User: The target is the bacterial molybdopterin synthase sulfur carrier subunit, and the binder is a 75-residue minibinder.

Target sequence: MKVNVLAFGIAKEIVGGSTVEVELTSDATVGELRAELEEQYPRLAQLASFMIAVNNEYAVADNALQQRDEIAIIPPVSGG

Starting binder: DPDFTKEEVIGFLKAHRDDAIKTIRESDSEKVRAYLRKKVKELEAVLSDPSLTLAELQKRLARIATQVAKFLAAQ

This is the structural model for those sequences.
């Protein structure tokens, strides 16, 4: 399953674009997405913390993902 | 799974308000400026309401930040 993740501010600079495609298993969770993002982009892991929103809602690690979900990284700062 | 304090979520909200204000100042598009002025007002209303709980602040931040990210990506 491939999901598209919206990135803005410092997150956009870190991932190199306003969206990033992430490949996940077909039954992946938000926690698995966070882990994959931090592995591919160590600078995201270096932020104090960032939030993940799914379909305009705050998402927790156990929430399941679908390919059509609208996903955004919410960084703790606006960027440099 | 990170836990956020109320103060940390308020910091997120303030940073996003300040980024929106900066984008308004730098944008040549009235469509962008008008949209973001509305979002700044939403963020300021959230920041000025002492009755909002941590969960309510997180929900408002997620909604507003996602809407802004989606709008800007479409420009």

What is the site like?

Model: It centres on the target's Met51 and Ile74, which lie on strands, and on Phe8, Tyr58, Pro75 and Pro76 in nearby loops. The binder covers this largely hydrophobic surface with its N-terminal loop and helices 1 and 3. None of these binders has been made or assayed, so all structures and binding effects are predictions.

User: Claim: changing the binder's Phe4 to His improves on the starting design. Agree or disagree?

Model: Disagree; predicted binding is about equal. Phe4, in the N-terminal loop, rests against the target's Ser49, Met51 and Tyr58. His keeps only Ser49 but adds a hydrogen bond to its backbone, which may offset the lost hydrophobic contact. The starting design remains the current lead.

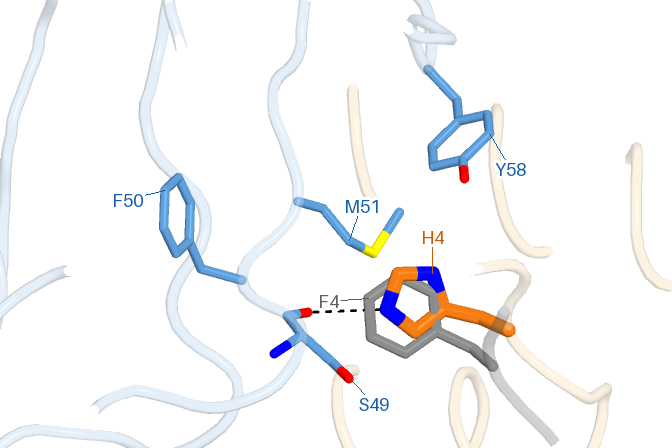
Binder Phe4 to His near target Ser49, Met51 and Tyr58, with the old side chain gray, the new one orange and target residues blue. Here and below, any dashes link polar atoms that lie close in one sampled model; only those that persist from model to model count as bonds in the text.

User: Should the binder pair Ala15 to Val and Lys70 to Glu be avoided?

Model: Yes, predicted binding drops. Ala15 in helix 1 touches the target's Val77, while Lys70 in helix 3 meets the target's Leu6 and forms a salt bridge with its Glu70. The mutant cannot be placed reliably. Repulsion between the two glutamates is a plausible cause, though the substitutions' effects cannot be separated.

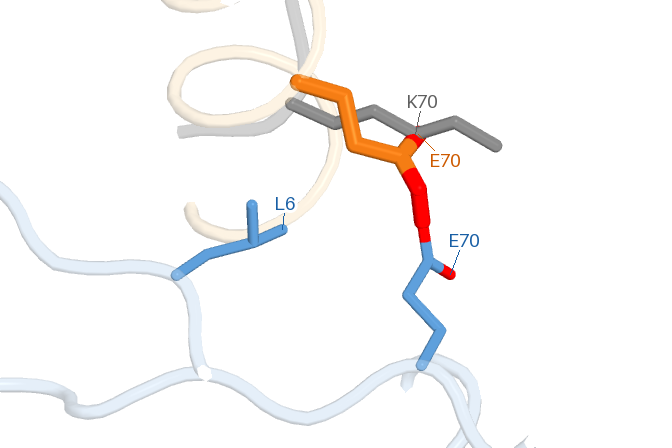
Binder Lys70 to Glu beside target Leu6 and Glu70.

User: Should binder Asp19 to Thr with Ala69 to Phe count as a gain-of-binding mutant?

Model: No, it is predicted to lose binding. In helix 1, Thr19 gives up the contact Asp makes with the target's Ser78. In helix 3, Phe69 keeps the target's Phe8 and also reaches its Ile74 and Pro75, but the binder's Phe12 and His16 lose contacts with these same residues. The new ring may crowd its neighbours, although Thr19 could share the blame.

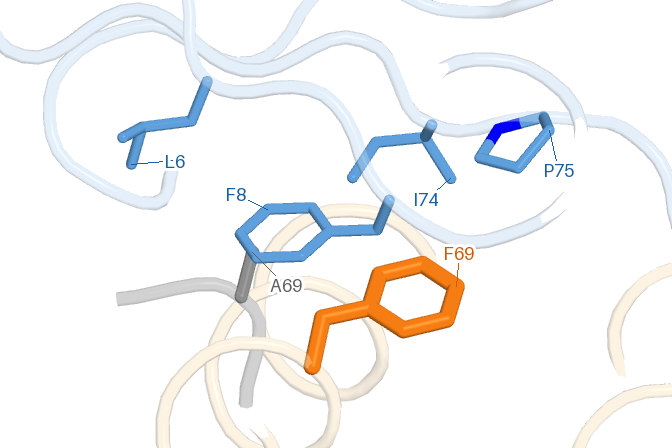
Binder Ala69 to Phe among target Phe8, Ile74 and Pro75.

User: Claim: binder Ala69 to Asn beats the current lead. Agree or disagree?

Model: Disagree; it is predicted to bind worse. Ala69 sets its methyl group against the target's Phe8, and with Asn no dependable bound arrangement emerges. A larger, polar amide probably fits poorly against that ring.

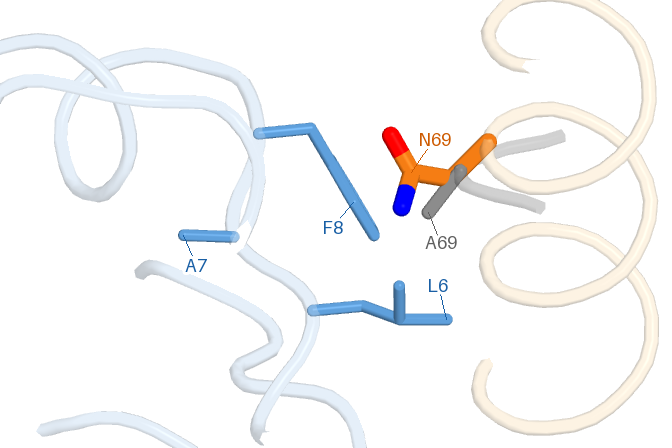
Binder Ala69 to Asn next to target Leu6, Ala7 and Phe8.

User: Should Pro2 to Glu with Ala15 to Ile be avoided in the binder?

Model: Not necessarily; the computed effect is neutral. Pro2, in the N-terminal loop, only grazes the target's Ser49 and Tyr58, whereas Glu forms a salt bridge with the target's Arg34 and uses its backbone to hydrogen-bond to Tyr58. Ile15 keeps the target's Val77 and adds Ser78. The contacts do not explain the lack of gain, and the pair is not kept.

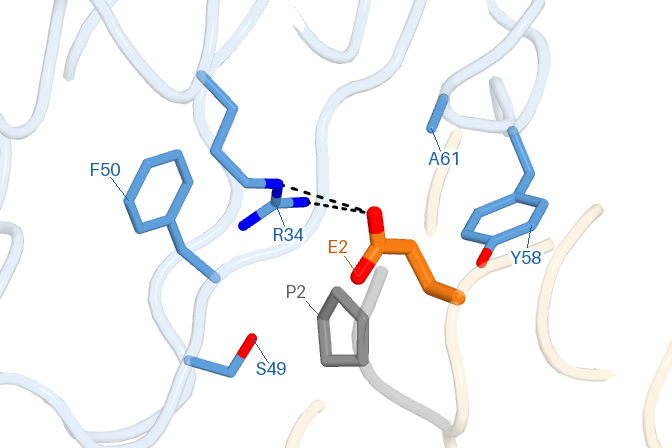
Binder Pro2 to Glu with target Arg34, Ser49 and Tyr58.

User: Is binder Phe12 to Gly a gain-of-binding mutant?

Model: No, it loses binding in the prediction. From helix 1, Phe12 spans the target's Met51, Ile74, Pro75 and Pro76. Gly offers just a hydrogen bond between its backbone and that of Pro76. New contacts from the binder's Asp1 and Gln58 apparently cannot make up for a ring covering the hydrophobic centre.

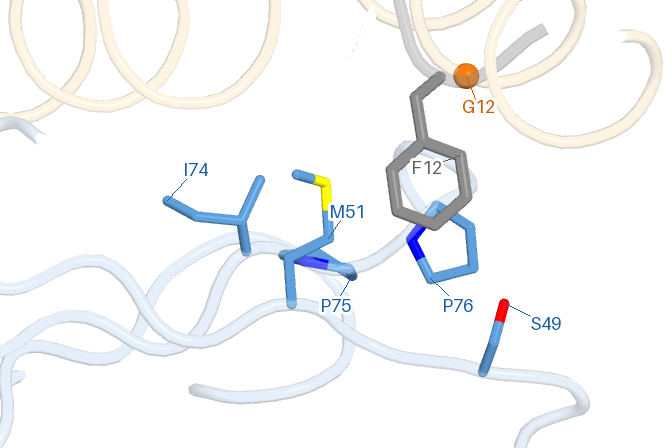
Binder Phe12 to Gly facing target Met51, Ile74, Pro75 and Pro76.

User: Claim: binder Leu61 to Ile improves on the current lead. Agree or disagree?

Model: Agree, it is predicted to bind better. Leu61 in helix 3 touches the target's Met51 and Ile74. Ile keeps only Met51, but the binder's Val9 now meets that methionine too. Moving the side chain's branch point may let the helices settle more snugly around Met51. This mutant becomes the current lead.

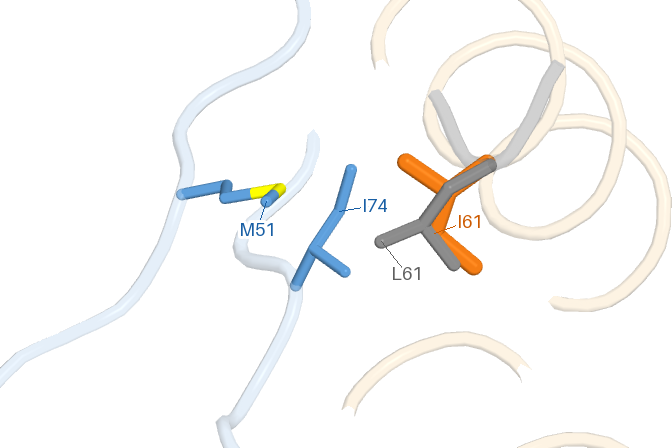
Binder Leu61 to Ile beside target Met51 and Ile74.

User: Should binder Ile61 to Thr be avoided?

Model: Yes, modelled binding falls. Thr only brushes the target's Met51, and the binder's Thr66 loses the target's Glu70 and Ala72. Thr branches like Ile but is smaller and polar, so the position seems to need hydrophobic bulk as well as shape.

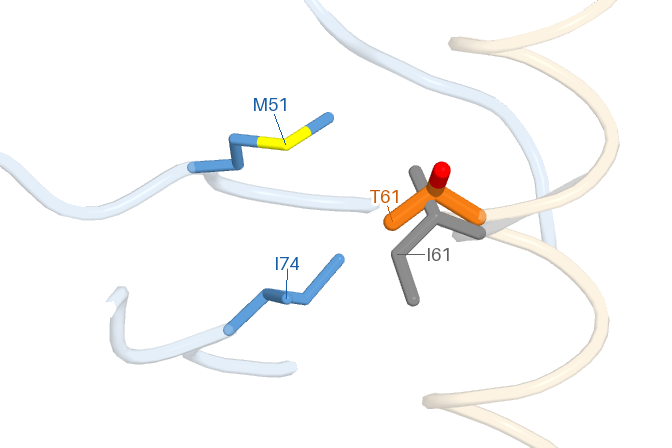
Binder Ile61 to Thr beside target Met51 and Ile74.

User: Should binder Ala69 to Val be considered a gain-of-binding mutant?

Model: No, it is expected to lose binding. Val still touches the target's Phe8, but the binder's Ala65 comes away from that ring, and its Thr66 from the target's Glu70. Since both Val and Asn do worse than Ala, space here is probably tight.

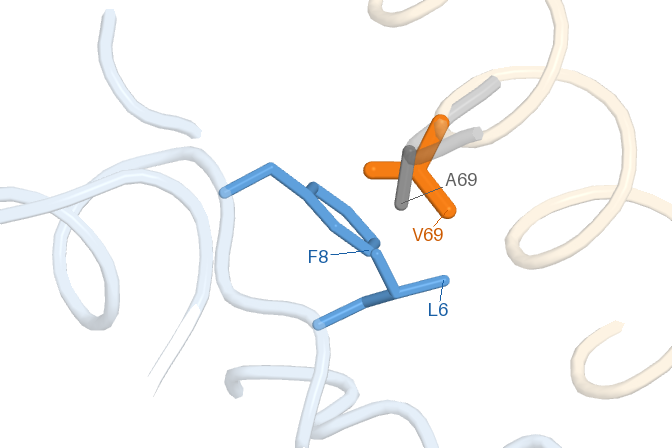
Binder Ala69 to Val near target Leu6 and Phe8.

User: Claim: binder Gly11 to Ala with Phe12 to Tyr outperforms the current lead. Agree or disagree?

Model: Disagree; computed binding is weaker. Position 11 in helix 1 makes no lasting target contact either way. Tyr12 retains most of Phe's partners and hydrogen-bonds to the target's Ser49 backbone, but loses its Phe50. The binder's His16, Ile61 and Thr66 also lose packing against the target's Pro75, Met51 and Glu70, respectively. The hydroxyl may shift the interface, though Ala11 could contribute.

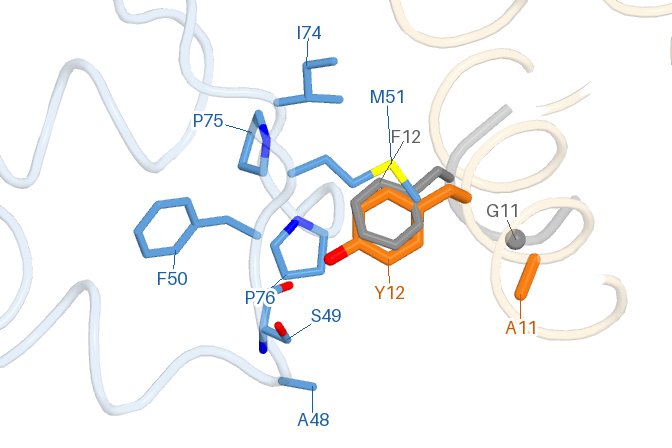
Binder Phe12 to Tyr and Gly11 to Ala, with target Ser49, Phe50, Met51 and Pro75.

User: Should binder Arg63 to Leu be avoided?

Model: Not necessarily; it is predicted to be neutral. Arg63 in helix 3 skims the target's Asn56. Leu makes fuller contact there, while the binder's Thr66 loses the target's Ala72. These changes may cancel, and the current lead keeps Arg.

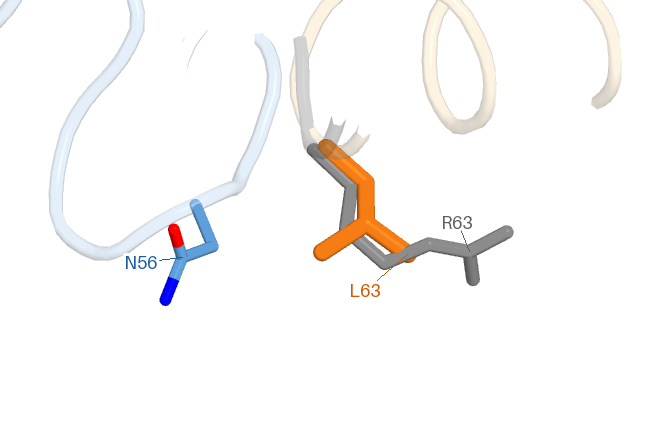
Binder Arg63 to Leu next to target Asn56.

User: Is binder Phe12 to Leu with Ala62 to Val a gain-of-binding mutant?

Model: No, the predicted loss is large. Phe12 covers the site's centre, and Ala62 in helix 3 lies against the target's Glu57 and Tyr58. The mutant has no trustworthy placement. Leu may underfill one spot while Val overfills the other, but neither effect is isolated.

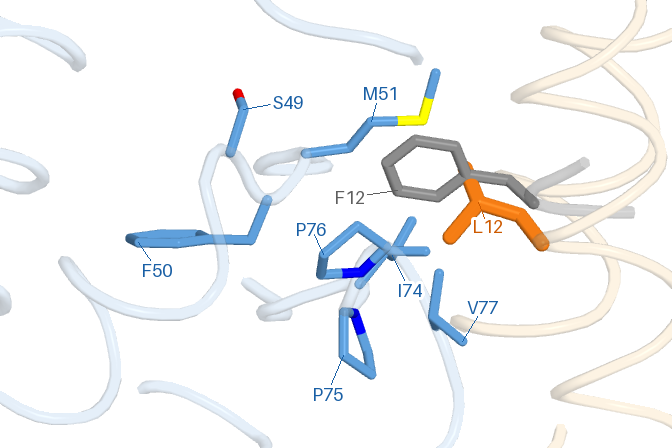
Binder Phe12 to Leu among target Phe50, Met51, Ile74, Pro75 and Pro76.

User: Claim: binder Phe12 to Gln is better than the current lead. Agree or disagree?

Model: Disagree; it is predicted to bind far worse. Phe reaches the target's Phe50, Met51, Ile74, Pro75 and Pro76, whereas with Gln the binder's position becomes uncertain. A flexible polar chain is probably a poor replacement for a broad nonpolar ring.

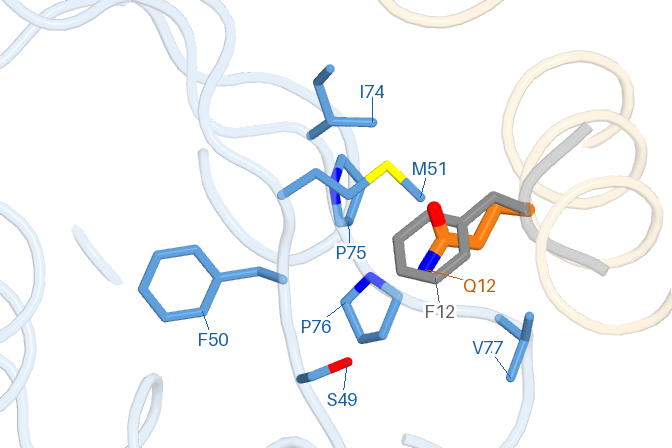
Binder Phe12 to Gln among target Phe50, Met51, Ile74, Pro75 and Pro76.

User: Should binder Asp19 to Phe be avoided?

Model: No, it greatly boosts predicted binding. In the current lead, Asp19 has no persistent partner. Phe lies against the target's Phe8, Gly9 and Ser78, probably burying loop surface that Asp and Thr are too small to cover. The gain comes even though the binder's His16 loses the target's Ile74 and Pro75, including a hydrogen bond to the Pro75 backbone. Phe19 joins Ile61 in the current lead.

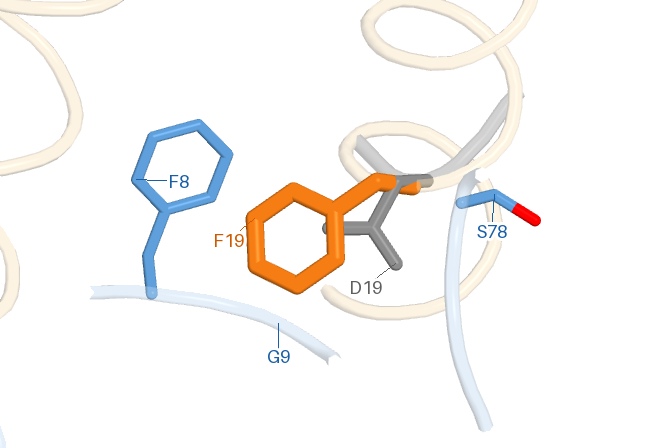
Binder Asp19 to Phe with target Phe8, Gly9 and Ser78.

User: Should binder Ala62 to Leu count as a gain-of-binding mutant?

Model: No, modelled binding falls sharply. Ala fits against the target's Glu57 and Tyr58, and Leu leaves no reliable complex to inspect. Helix 3 likely passes too close for a bigger side chain, which would also fit the earlier pair containing Val62.

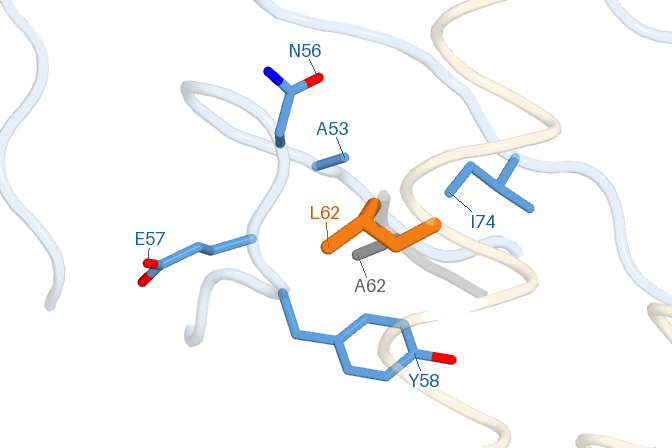
Binder Ala62 to Leu near target Ala53, Glu57 and Tyr58.

User: Claim: binder Lys22 to Ala beats the current lead. Agree or disagree?

Model: Disagree; the two are predicted to be about equal. Lys22 in helix 1 touches the target's Gly80 and hydrogen-bonds to its backbone, while Ala does neither. A bond to a presumably mobile chain end may be worth little. Lys22 stays.

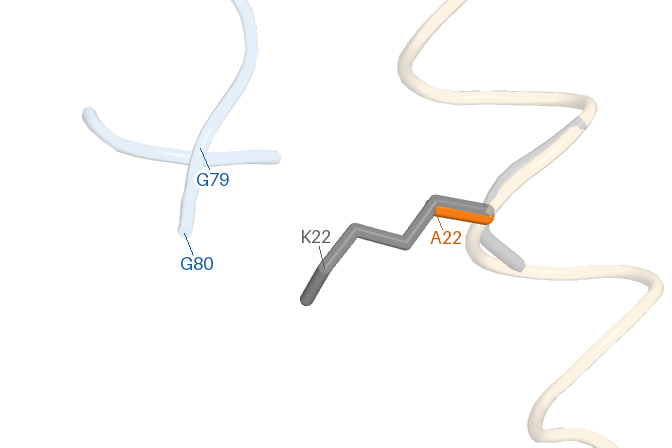
Binder Lys22 to Ala beside target Gly79 and Gly80.

User: Should binder Val9 to Ser be avoided?

Model: Yes, predicted binding drops steeply. Val9 in helix 1 leans on the target's Met51, and Ser loses that contact. The binder's Lys22 also leaves the target's Gly80. New hydrogen bonds from binder Pro2 to target Tyr58 and binder His16 to target Pro75 do not compensate, suggesting that nonpolar cover of Met51 matters more.

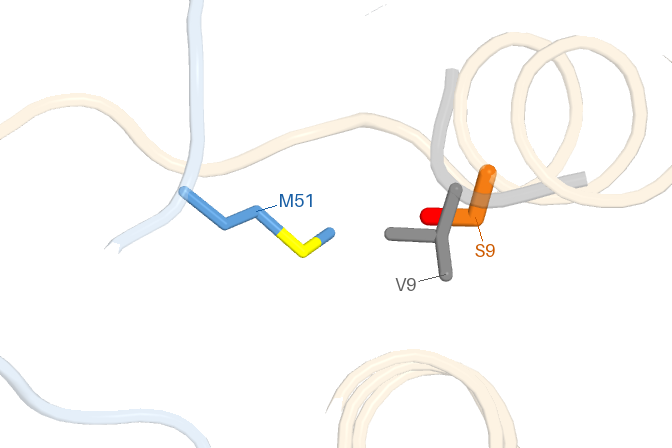
Binder Val9 to Ser next to target Met51.

User: Is binder His16 to Leu with Asp18 to Glu a gain-of-binding mutant?

Model: Yes, it is predicted to gain binding. Both positions lie in helix 1. Leu16 touches the target's Phe8 as His does, Glu18 just grazes the target's Ser78 as Asp does, and the binder's Lys22 loses its packing against the target's Gly80. These contacts do not explain the gain. Leu may suit the aromatic neighbour better, and both new residues generally favor helices, but neither can take sole credit. Both are carried forward.

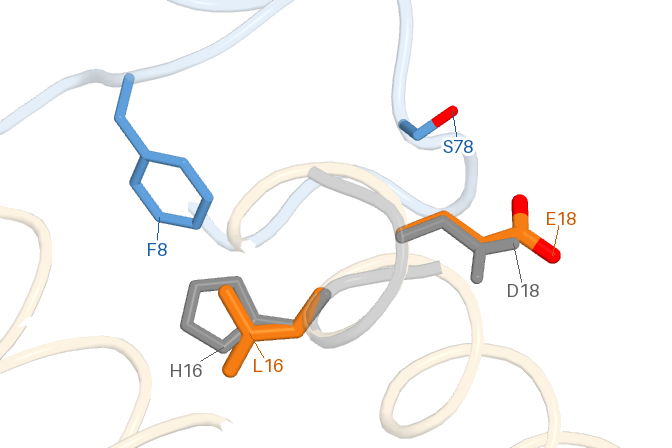
Binder His16 to Leu and Asp18 to Glu, with target Phe8 and Ser78.

User: Which design is best overall?

Model: The best is this one: DPDFTKEEVIGFLKALREFAIKTIRESDSEKVRAYLRKKVKELEAVLSDPSLTLAELQKRIARIATQVAKFLAAQ

It combines His16 to Leu, Asp18 to Glu, Asp19 to Phe and Leu61 to Ile. It is predicted to bind far better than the starting design, and its interface is modelled with confidence.

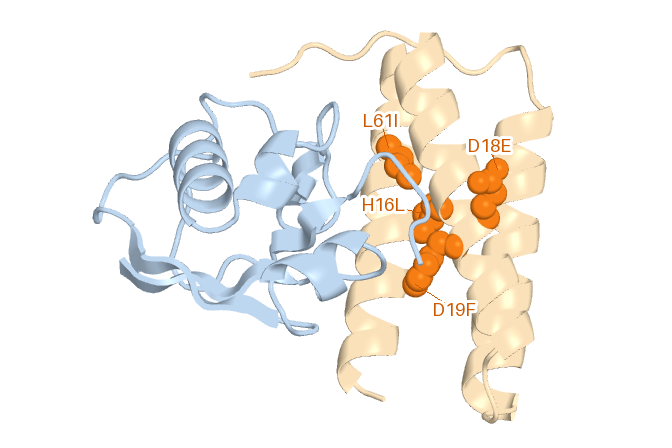
The final complex, with the target pale blue, the binder pale orange and side chains that differ from the start as orange spheres.

User: What does this target want from a binder?

Model: The predictions favor closely fitted hydrophobic cover. On the binder, that means Phe12 over the target's Met51, Ile74 and neighbouring prolines, Phe19 against the target's Phe8, Gly9 and Ser78, and branched aliphatic Val9 and Ile61 around that same Met51. The binder's Leu16 and Glu18 are favored as a pair.

Where helix 3 runs close to the target, the predictions favor small side chains, namely the binder's Ala62 and Ala69. Keeping binder Lys70 opposite target Glu70 also looks sensible, though the evidence is a double substitution. Changes at the binder's peripheral positions 4, 22 and 63 make little computed difference, as does the Glu2 and Ile15 pair.

They weigh against polar side chains at binder positions 9, 12 and 61, removing the ring at 12, adding bulk at 62 or 69, and trading central hydrophobic contact for an extra hydrogen bond.